The target is a low molecular weight protein-tyrosine-phosphatase from Bacillota.

Target sequence: MTKILFVCHGNICRSPMAEFVMKDLVKKAGLESEFLIESAATSTEEIGNPVYPPARRKLAEHGIDCAGKTARQLRNEDYERYDLLIGMDRANLRNMHRICGGDFDGKLHLLMEFTDRPGDVA

Starting nanobody, with residues numbered sequentially along the chain: QVQLQESGGGLVQAGGSLRLSCAASGTIFSDDTEGWYRQAPGKQREWVAGILIGDDKVYADFVKGRFTISRDNAKNTVFLQMNSLKPEDTAVYYCNRVRLRGSGLRGPWGKGTQVTVSS

Co-folded model of the target and the binder:
């Protein structure tokens, strides 16, 4: 089982969108039992808040339900719990290194590393 | 596989400075994460500083502006400038690299360089 944590600043927009899009993709591929997919924030500003309404609407337009998701903080312990921790921009990656205490096992990445155009996701 | 060798350690009085060097055999890629780590006797190895994608520099909280990480790609070398040293900075210091373009594999650890800060 592959465990993936998407990370952004507030965990109300970019990282929940990545979480639920990937959950939908693995479900449609019949691979749900092979992945654990979650998301977290580098900050405390939005803890407990639901997915940002425009992002929730955009997911719903594609038949993806994110009801029940609330923002949570990235913790040092998450580094060991997940196989990949994926930030949305360079600020996320810097904060992930600070929170996780470096990247001893090479688990911290940017989402754009998995595309043909490395860089931040807007 | 890249081999890394640390140097520049020594004995220094508190408040002093040292500059650590990490010589690499092989090519340094701008996408690789470069890091300095340290291990004091009886403690787990801890991360000190890193150079990330886009040449972003990041530091552990205990550094508090005292250390600066840098890279000279022409010399295939990573540095750690350590200022305002304290006795609690006494440790063996290691550099290491995580290759972004591979499977994220960390290269082997070197022998490190001893830093000893006397009061």
């Amino acid at each position: 089982m592959t465990k993936i944590l998407f990370v952004c600043h507030g965990n109300i927009c970019r990282s929940p969108m990545a979480e639920f899009v990937m959950k939908d993709l693995v479900k449609k591929a019949g691979l749900e039992s092979e992945f654990l997919i979650e998301s977290a924030a580098t900050s405390t500003e939005e803890i407990g808040n639901p997915v940002y309404p425009p992002a929730r609407r955009k997911l719903a337009e594609h038949g993806i339900d994110c009801a029940g998701k609330t923002a949570r903080q990235l913790r040092n312990e998450d580094y060991e719990r997940y196989d990949l921790l994926i930030g949305m921009d360079r600020a996320n990656l810097r904060n992930m290194h600070r929170i996780c205490g470096g990247d001893f096992d090479g688990k911290l990445h940017l989402l754009m590393e998995f595309t043909d155009r490395p860089g931040d996701v807007a | 596989q890249v081999q890394l060798q640390e140097s520049g350690g020594g004995l220094v009085q508190a408040g002093g400075s040292l500059r650590l060097s990490c010589a690499a055999s092989g090519t340094i890629f701008s996408d690789d994460t470069e890091g300095w780590y340290r291990q004091a006797p009886g403690k787990q190895r801890e991360w000190v500083a890193g150079i990330l994608i886009g040449d972003d520099k990041v530091y552990a909280d205990f550094v508090k502006g005292r250390f600066t990480i840098s890279r000279d790609n022409a010399k295939n070398t990573v540095f750690l400038q350590m200022n305002s040293l304290k006795p609690e900075d006494t440790a063996v210091y290691y550099c290491n690299r995580v290759r972004l373009r591979g499977s994220g594999l960390r290269g082997p650890w070197g022998k490190g360089t001893q830093v000893t800060v006397s009061s």

All structures and binding effects described here come from computation rather than measurement.

The first variant, R106V in CDR3, outperformed the starting nanobody in silico. The arginine had hydrogen-bonded to the backbone of the target's loop residues D103 and F104 and rested against F104. The valine made no persistent contact with the target, and the binder's V58 also lost touch with target H97. These losses do not explain the improvement, although a long, charged side chain may have cost more to accommodate here than its contacts returned. R106V became the working design.

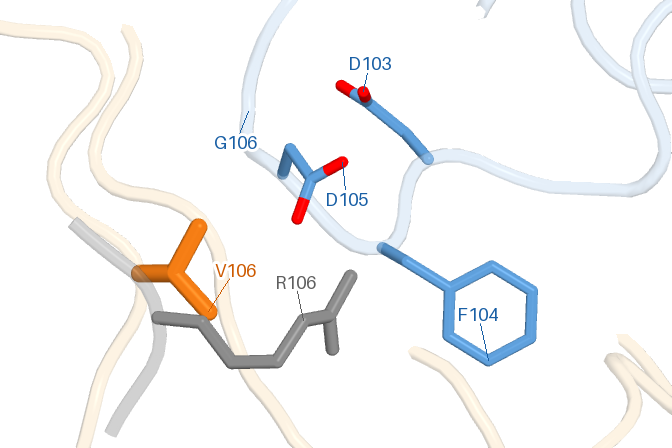
R106V beside target D103, F104, D105 and G106, with the old side chain in gray, the new one in orange and the target's residues in blue. The close-ups each come from a single predicted structure, whose polar contacts are dashed; the text counts only contacts that most of the models share.

Adding L100F, also in CDR3, made the modelled interaction stronger. Like the leucine, the phenylalanine lay against the target's helical residue E113, but the neighbouring binder residue R101 now gained a hydrogen bond from its backbone to E113. The broader, flatter side chain may have seated this stretch of CDR3 more favorably. The substitution was kept, making R106V/L100F the working design.

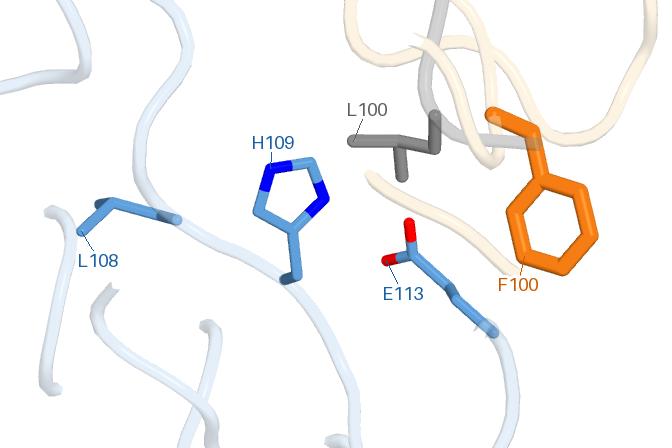
L100F with target L108, H109 and E113.

V98R, near the start of CDR3, scored below the working design. Both the valine and the arginine touched the target's loop residue G106, and the new positive charge found no salt bridge despite the aspartates in that loop. Meanwhile, the binder's L105 lost contact with target D105. The longer side chain probably disturbed the local fit without adding anything, and V98 was retained.

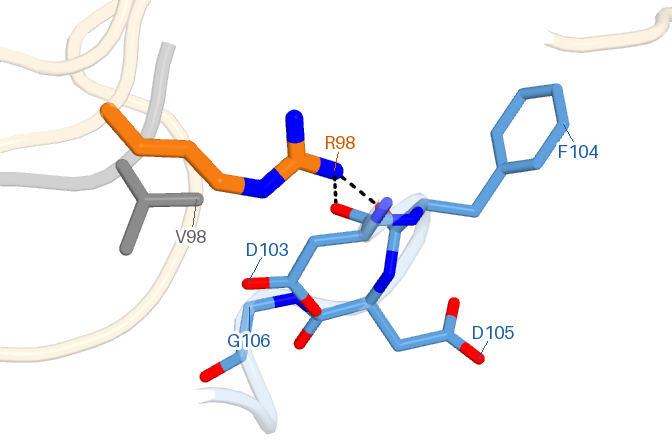
V98R with target D103, F104, D105 and G106.

The reversion V106R produced a large predicted loss. The arginine recovered its hydrogen bonds to the backbone of target D103 and F104, along with its packing on F104. However, the binder's framework residue Y37 lost its own hydrogen bond to the D103 backbone, and binder R101 lost its backbone hydrogen bond and packing with target E113. Arginine at 106 thus appeared to make its contacts at the expense of others, which illustrates why a residue should be judged by the whole interface. Valine stayed.

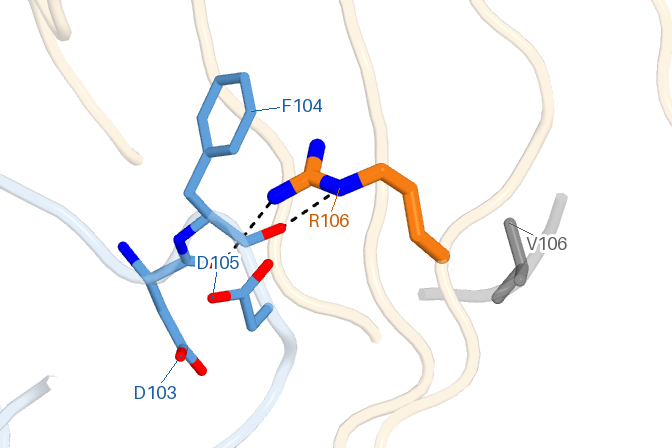
V106R with target D103, F104 and D105.

With G54Y in CDR2, the modelled interaction became weaker. The glycine had only grazed target R90, whereas the tyrosine lay against both R90 and G119. In CDR3, though, R101 lost its backbone hydrogen bond to target E113, and L105 came away from target F104 and D105. A ring in place of glycine may have shifted the binder enough to loosen these distant contacts. The variant was set aside.

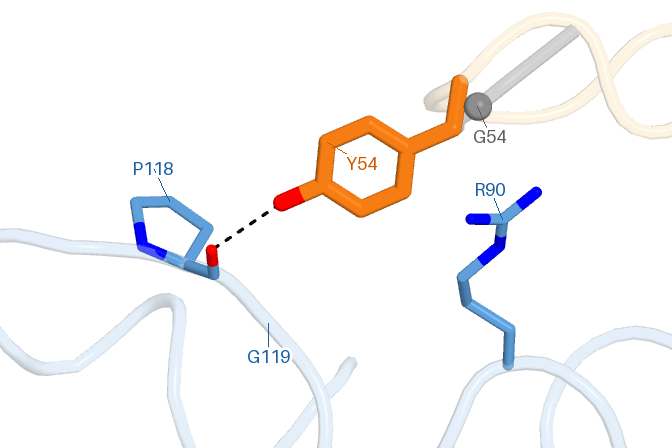
G54Y with target R90, P118 and G119.

R101E in CDR3 underperformed the working design in silico. The arginine had formed a salt bridge with the target's loop residue D116, packed against E113 and hydrogen-bonded to the E113 backbone, while its own backbone also bonded to that residue. The glutamate held no lasting contact with the target. A negative charge was probably a poor match for this acidic patch, and R101 remained.

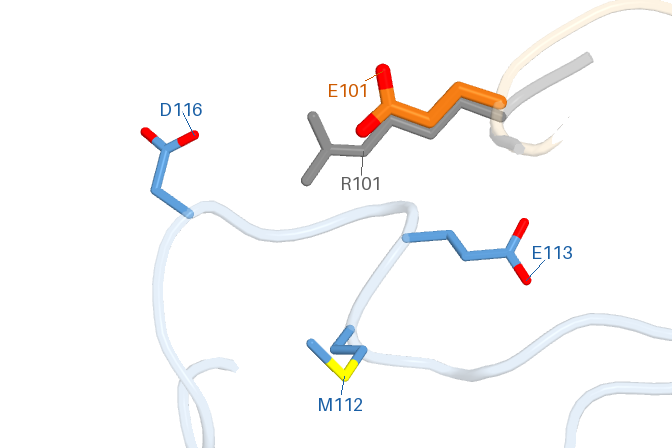
R101E with target M112, E113 and D116.

D56E, in CDR2, gave a predicted loss. The aspartate had formed salt bridges with R90 and R94, a turn apart on a target helix, and had also packed against R94. The glutamate kept only the salt bridge to R94. Since the charge was unchanged, the extra methylene likely put the carboxylate out of position to engage both arginines. The working design kept D56.

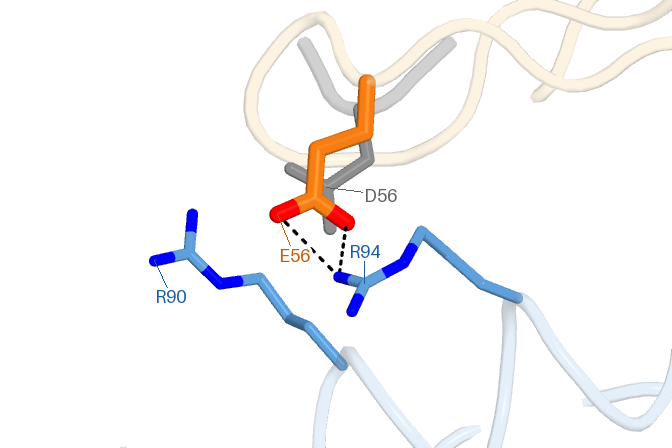
D56E with target R90 and R94.

The R101S variant scored below the working design. Serine merely brushed target E113, giving up the arginine's hydrogen bonds there and its salt bridge to D116. The binder's L105 also lost its contacts with target F104 and D105. Because serine is neutral, charge repulsion alone could not account for the losses at position 101, and the arginine's reach and positive charge seemed useful in themselves. The serine was not carried forward.

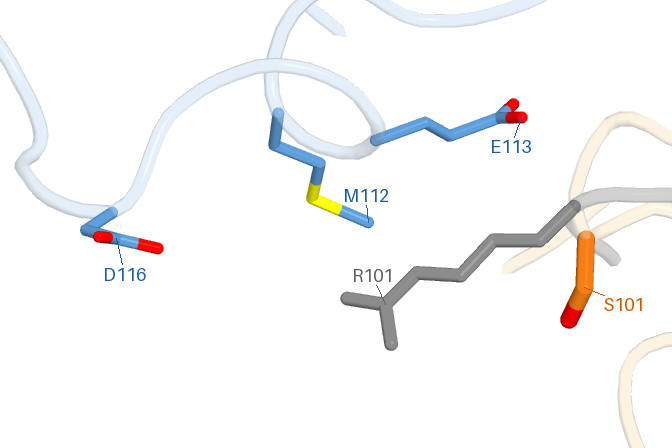
R101S with target M112, E113 and D116.

G54H in CDR2 weakened the modelled interaction. The histidine rested on target R90, which the glycine had scarcely reached, and binder F100 picked up contacts with target L93, H109 and L110. In exchange, the binder lost the packing of V98 on target G106, the backbone hydrogen bond from R101 to target E113, and the packing of L105 on target F104. Those R101 and L105 contacts had also disappeared with tyrosine, suggesting that a bulky residue at 54 unsettled CDR3. Glycine was retained.

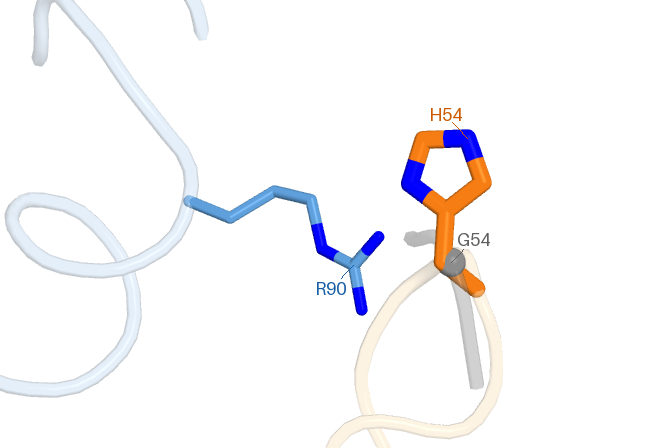
G54H with target R90.

R101I led to a predicted loss against the working design. The isoleucine had no stable contact with the target, so the arginine's interactions with E113 and D116 were gone. A branched hydrocarbon side chain can supply neither hydrogen bonds nor a complementary charge. With acidic, small polar and hydrophobic replacements all falling short, the likely preference here was for a long, basic side chain, and R101 stayed.

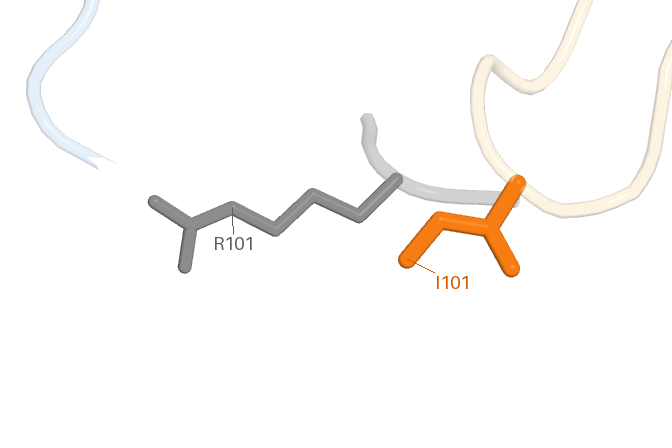
R101I, with the old binder laid onto the new pose and no target residue close enough to be drawn.

In CDR3, F100Y underperformed in silico. The tyrosine lay against target E113 just as the phenylalanine had, so the contacts did not explain the difference. One possibility is that the added hydroxyl was partly shielded from water without finding a hydrogen-bond partner. The working design kept F100.

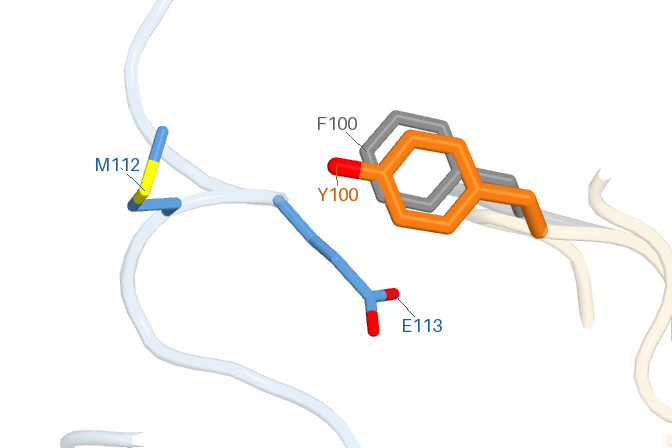
F100Y with target M112 and E113.

The CDR2 substitution I53Q scored below the working design. The isoleucine had packed against L110 on a target strand, and the glutamine traded this for a hydrogen bond to target E113. Elsewhere, binder V58 gained contacts with target H97 and R98, and the backbone of binder G102 formed a hydrogen bond to target H109. These additions apparently did not make up for the hydrophobic contact with L110, perhaps because polar groups must give up water before they can pair. I53 was kept.

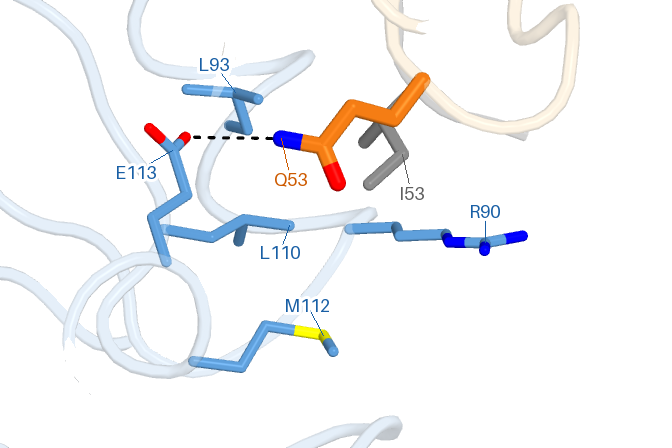
I53Q with target R90, L93, L110, M112 and E113.

L52W, in CDR2, made the modelled interaction much weaker. The leucine had nestled against L93, R94 and H97 on the face of the target helix. With tryptophan, the complex could not be placed reliably, so no new contacts could be assigned. The large indole was plausibly too bulky for the space that leucine filled, and the variant was dropped.

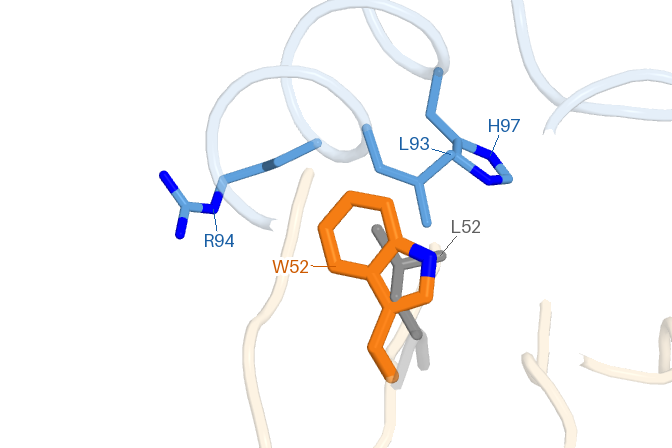
L52W with target L93, R94 and H97.

L52Y scored far below the working design. Again, the leucine's fit against target L93, R94 and H97 gave way to an uncertain binding arrangement. Taken together, the tyrosine and tryptophan results suggested that this spot suited a compact aliphatic side chain better than a large, rigid ring. L52 remained in place.

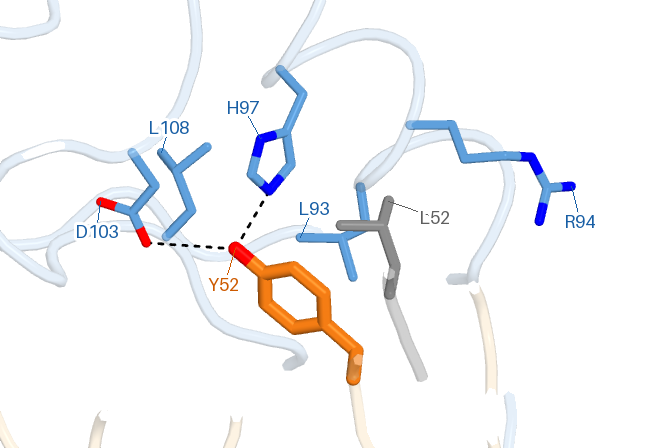
L52Y with target L93, R94, H97, D103 and L108.

D56L in CDR2 brought a large predicted loss. The aspartate's salt bridges to target R90 and R94 vanished, and the binder adopted a different pose, in which the leucine touched target I86. That contact belonged to another arrangement altogether and did not represent a refinement of the original site. The shift suggested that the charge pairing helped set the binder's orientation. The leucine was not adopted.

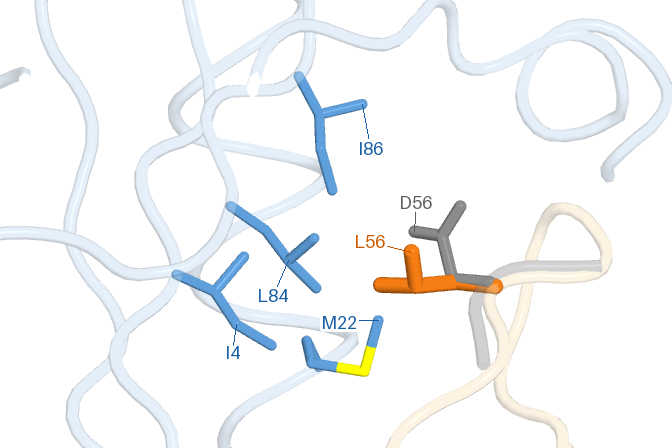
D56L, with the old binder laid onto the new pose, shown with target I4, M22, L84 and I86.

D56N underperformed the working design in silico by a wide margin. Asparagine is close to aspartate in size and shape but lacks the charge needed for salt bridges with target R90 and R94, and no dependable pose emerged. Both neutral replacements had fared far worse than aspartate, while glutamate carried a smaller penalty. Charge therefore seemed to matter most at this position, followed by length, and D56 stayed.

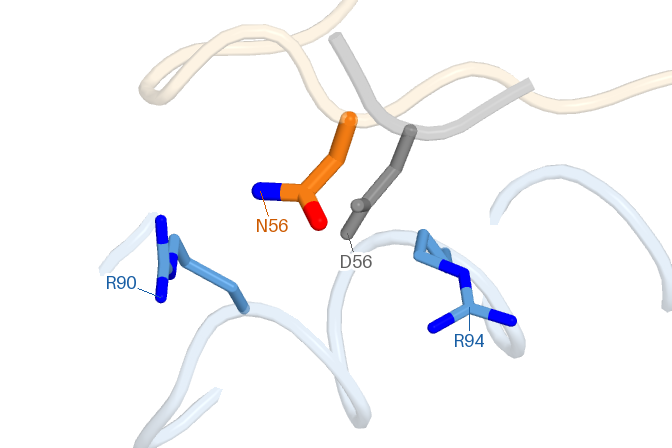
D56N with target R90 and R94.

With L105F in CDR3, the modelled interaction grew weaker. The leucine had touched target F104 and D105, while the phenylalanine kept only F104. Among the binder's framework residues, W47 gained contact with target F104, but W109 lost it, and Y37 lost its hydrogen bond to the backbone of target D103. The extra ring may have crowded the aromatic residues already gathered around this target loop. L105 was retained.

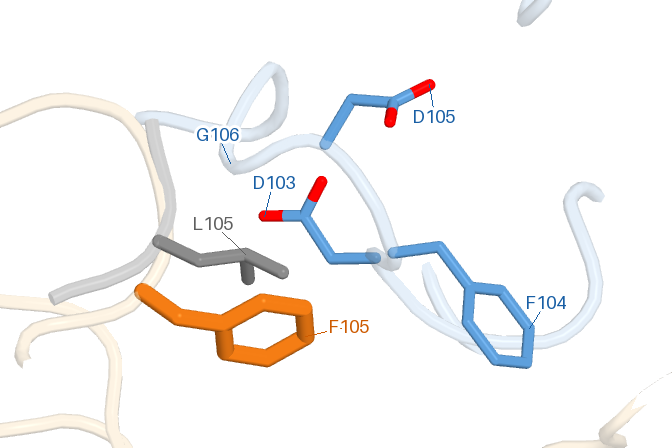
L105F with target D103, F104, D105 and G106.

The best design overall was R106V/L100F, which showed a large predicted gain over the starting nanobody, with moderate confidence in its modelled interface.

Final sequence: QVQLQESGGGLVQAGGSLRLSCAASGTIFSDDTEGWYRQAPGKQREWVAGILIGDDKVYADFVKGRFTISRDNAKNTVFLQMNSLKPEDTAVYYCNRVRFRGSGLVGPWGKGTQVTVSS

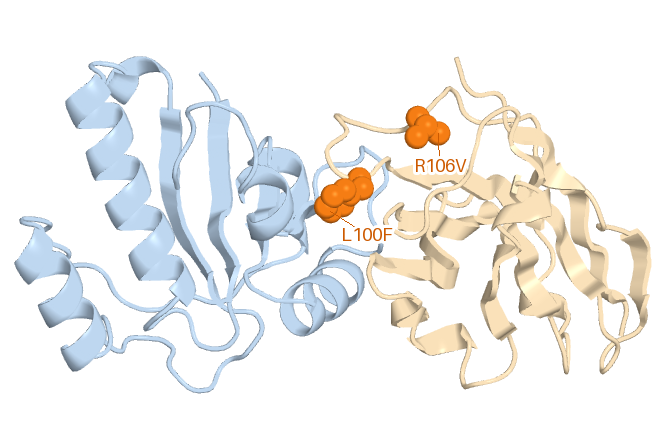
The whole final complex, with the target in pale blue, the binder in pale orange and the side chains that differ from the start as orange spheres.

On the target helix running from R90 to R98, the predictions favored a closely fitted CDR2. Binder position 56 called for a short acidic side chain that reached both R90 and R94, and position 52 for leucine against L93, R94 and H97. A hydrophobic residue at 53 suited target L110, and glycine was preferred at 54. Around target E113 and D116, the predictions favored phenylalanine at binder position 100 and a long, positively charged arginine at 101.

The target loop from G101 to G106 met a largely nonpolar binder surface. Binder Y37, R45, L105 and W109 surrounded target F104, Y37 also hydrogen-bonded to the D103 backbone, and W47 spanned the start of the loop and the adjoining helix. The framework residues were never varied, so their importance was inferred from contacts alone. Near this loop, the predictions favored aliphatic CDR3 side chains, with valine at 98 and 106 and leucine at 105.

The changes to avoid, by these predictions, were above all removing the charge at binder position 56, placing a large aromatic at 52 and restoring arginine at 106. Smaller penalties came with lengthening the acid at 56, adding rings at 54 or 105, making 53 or 100 more polar, introducing arginine at 98 or removing it from 101. Overall, the predictions favored matched charges and snug packing that left the rest of the interface undisturbed.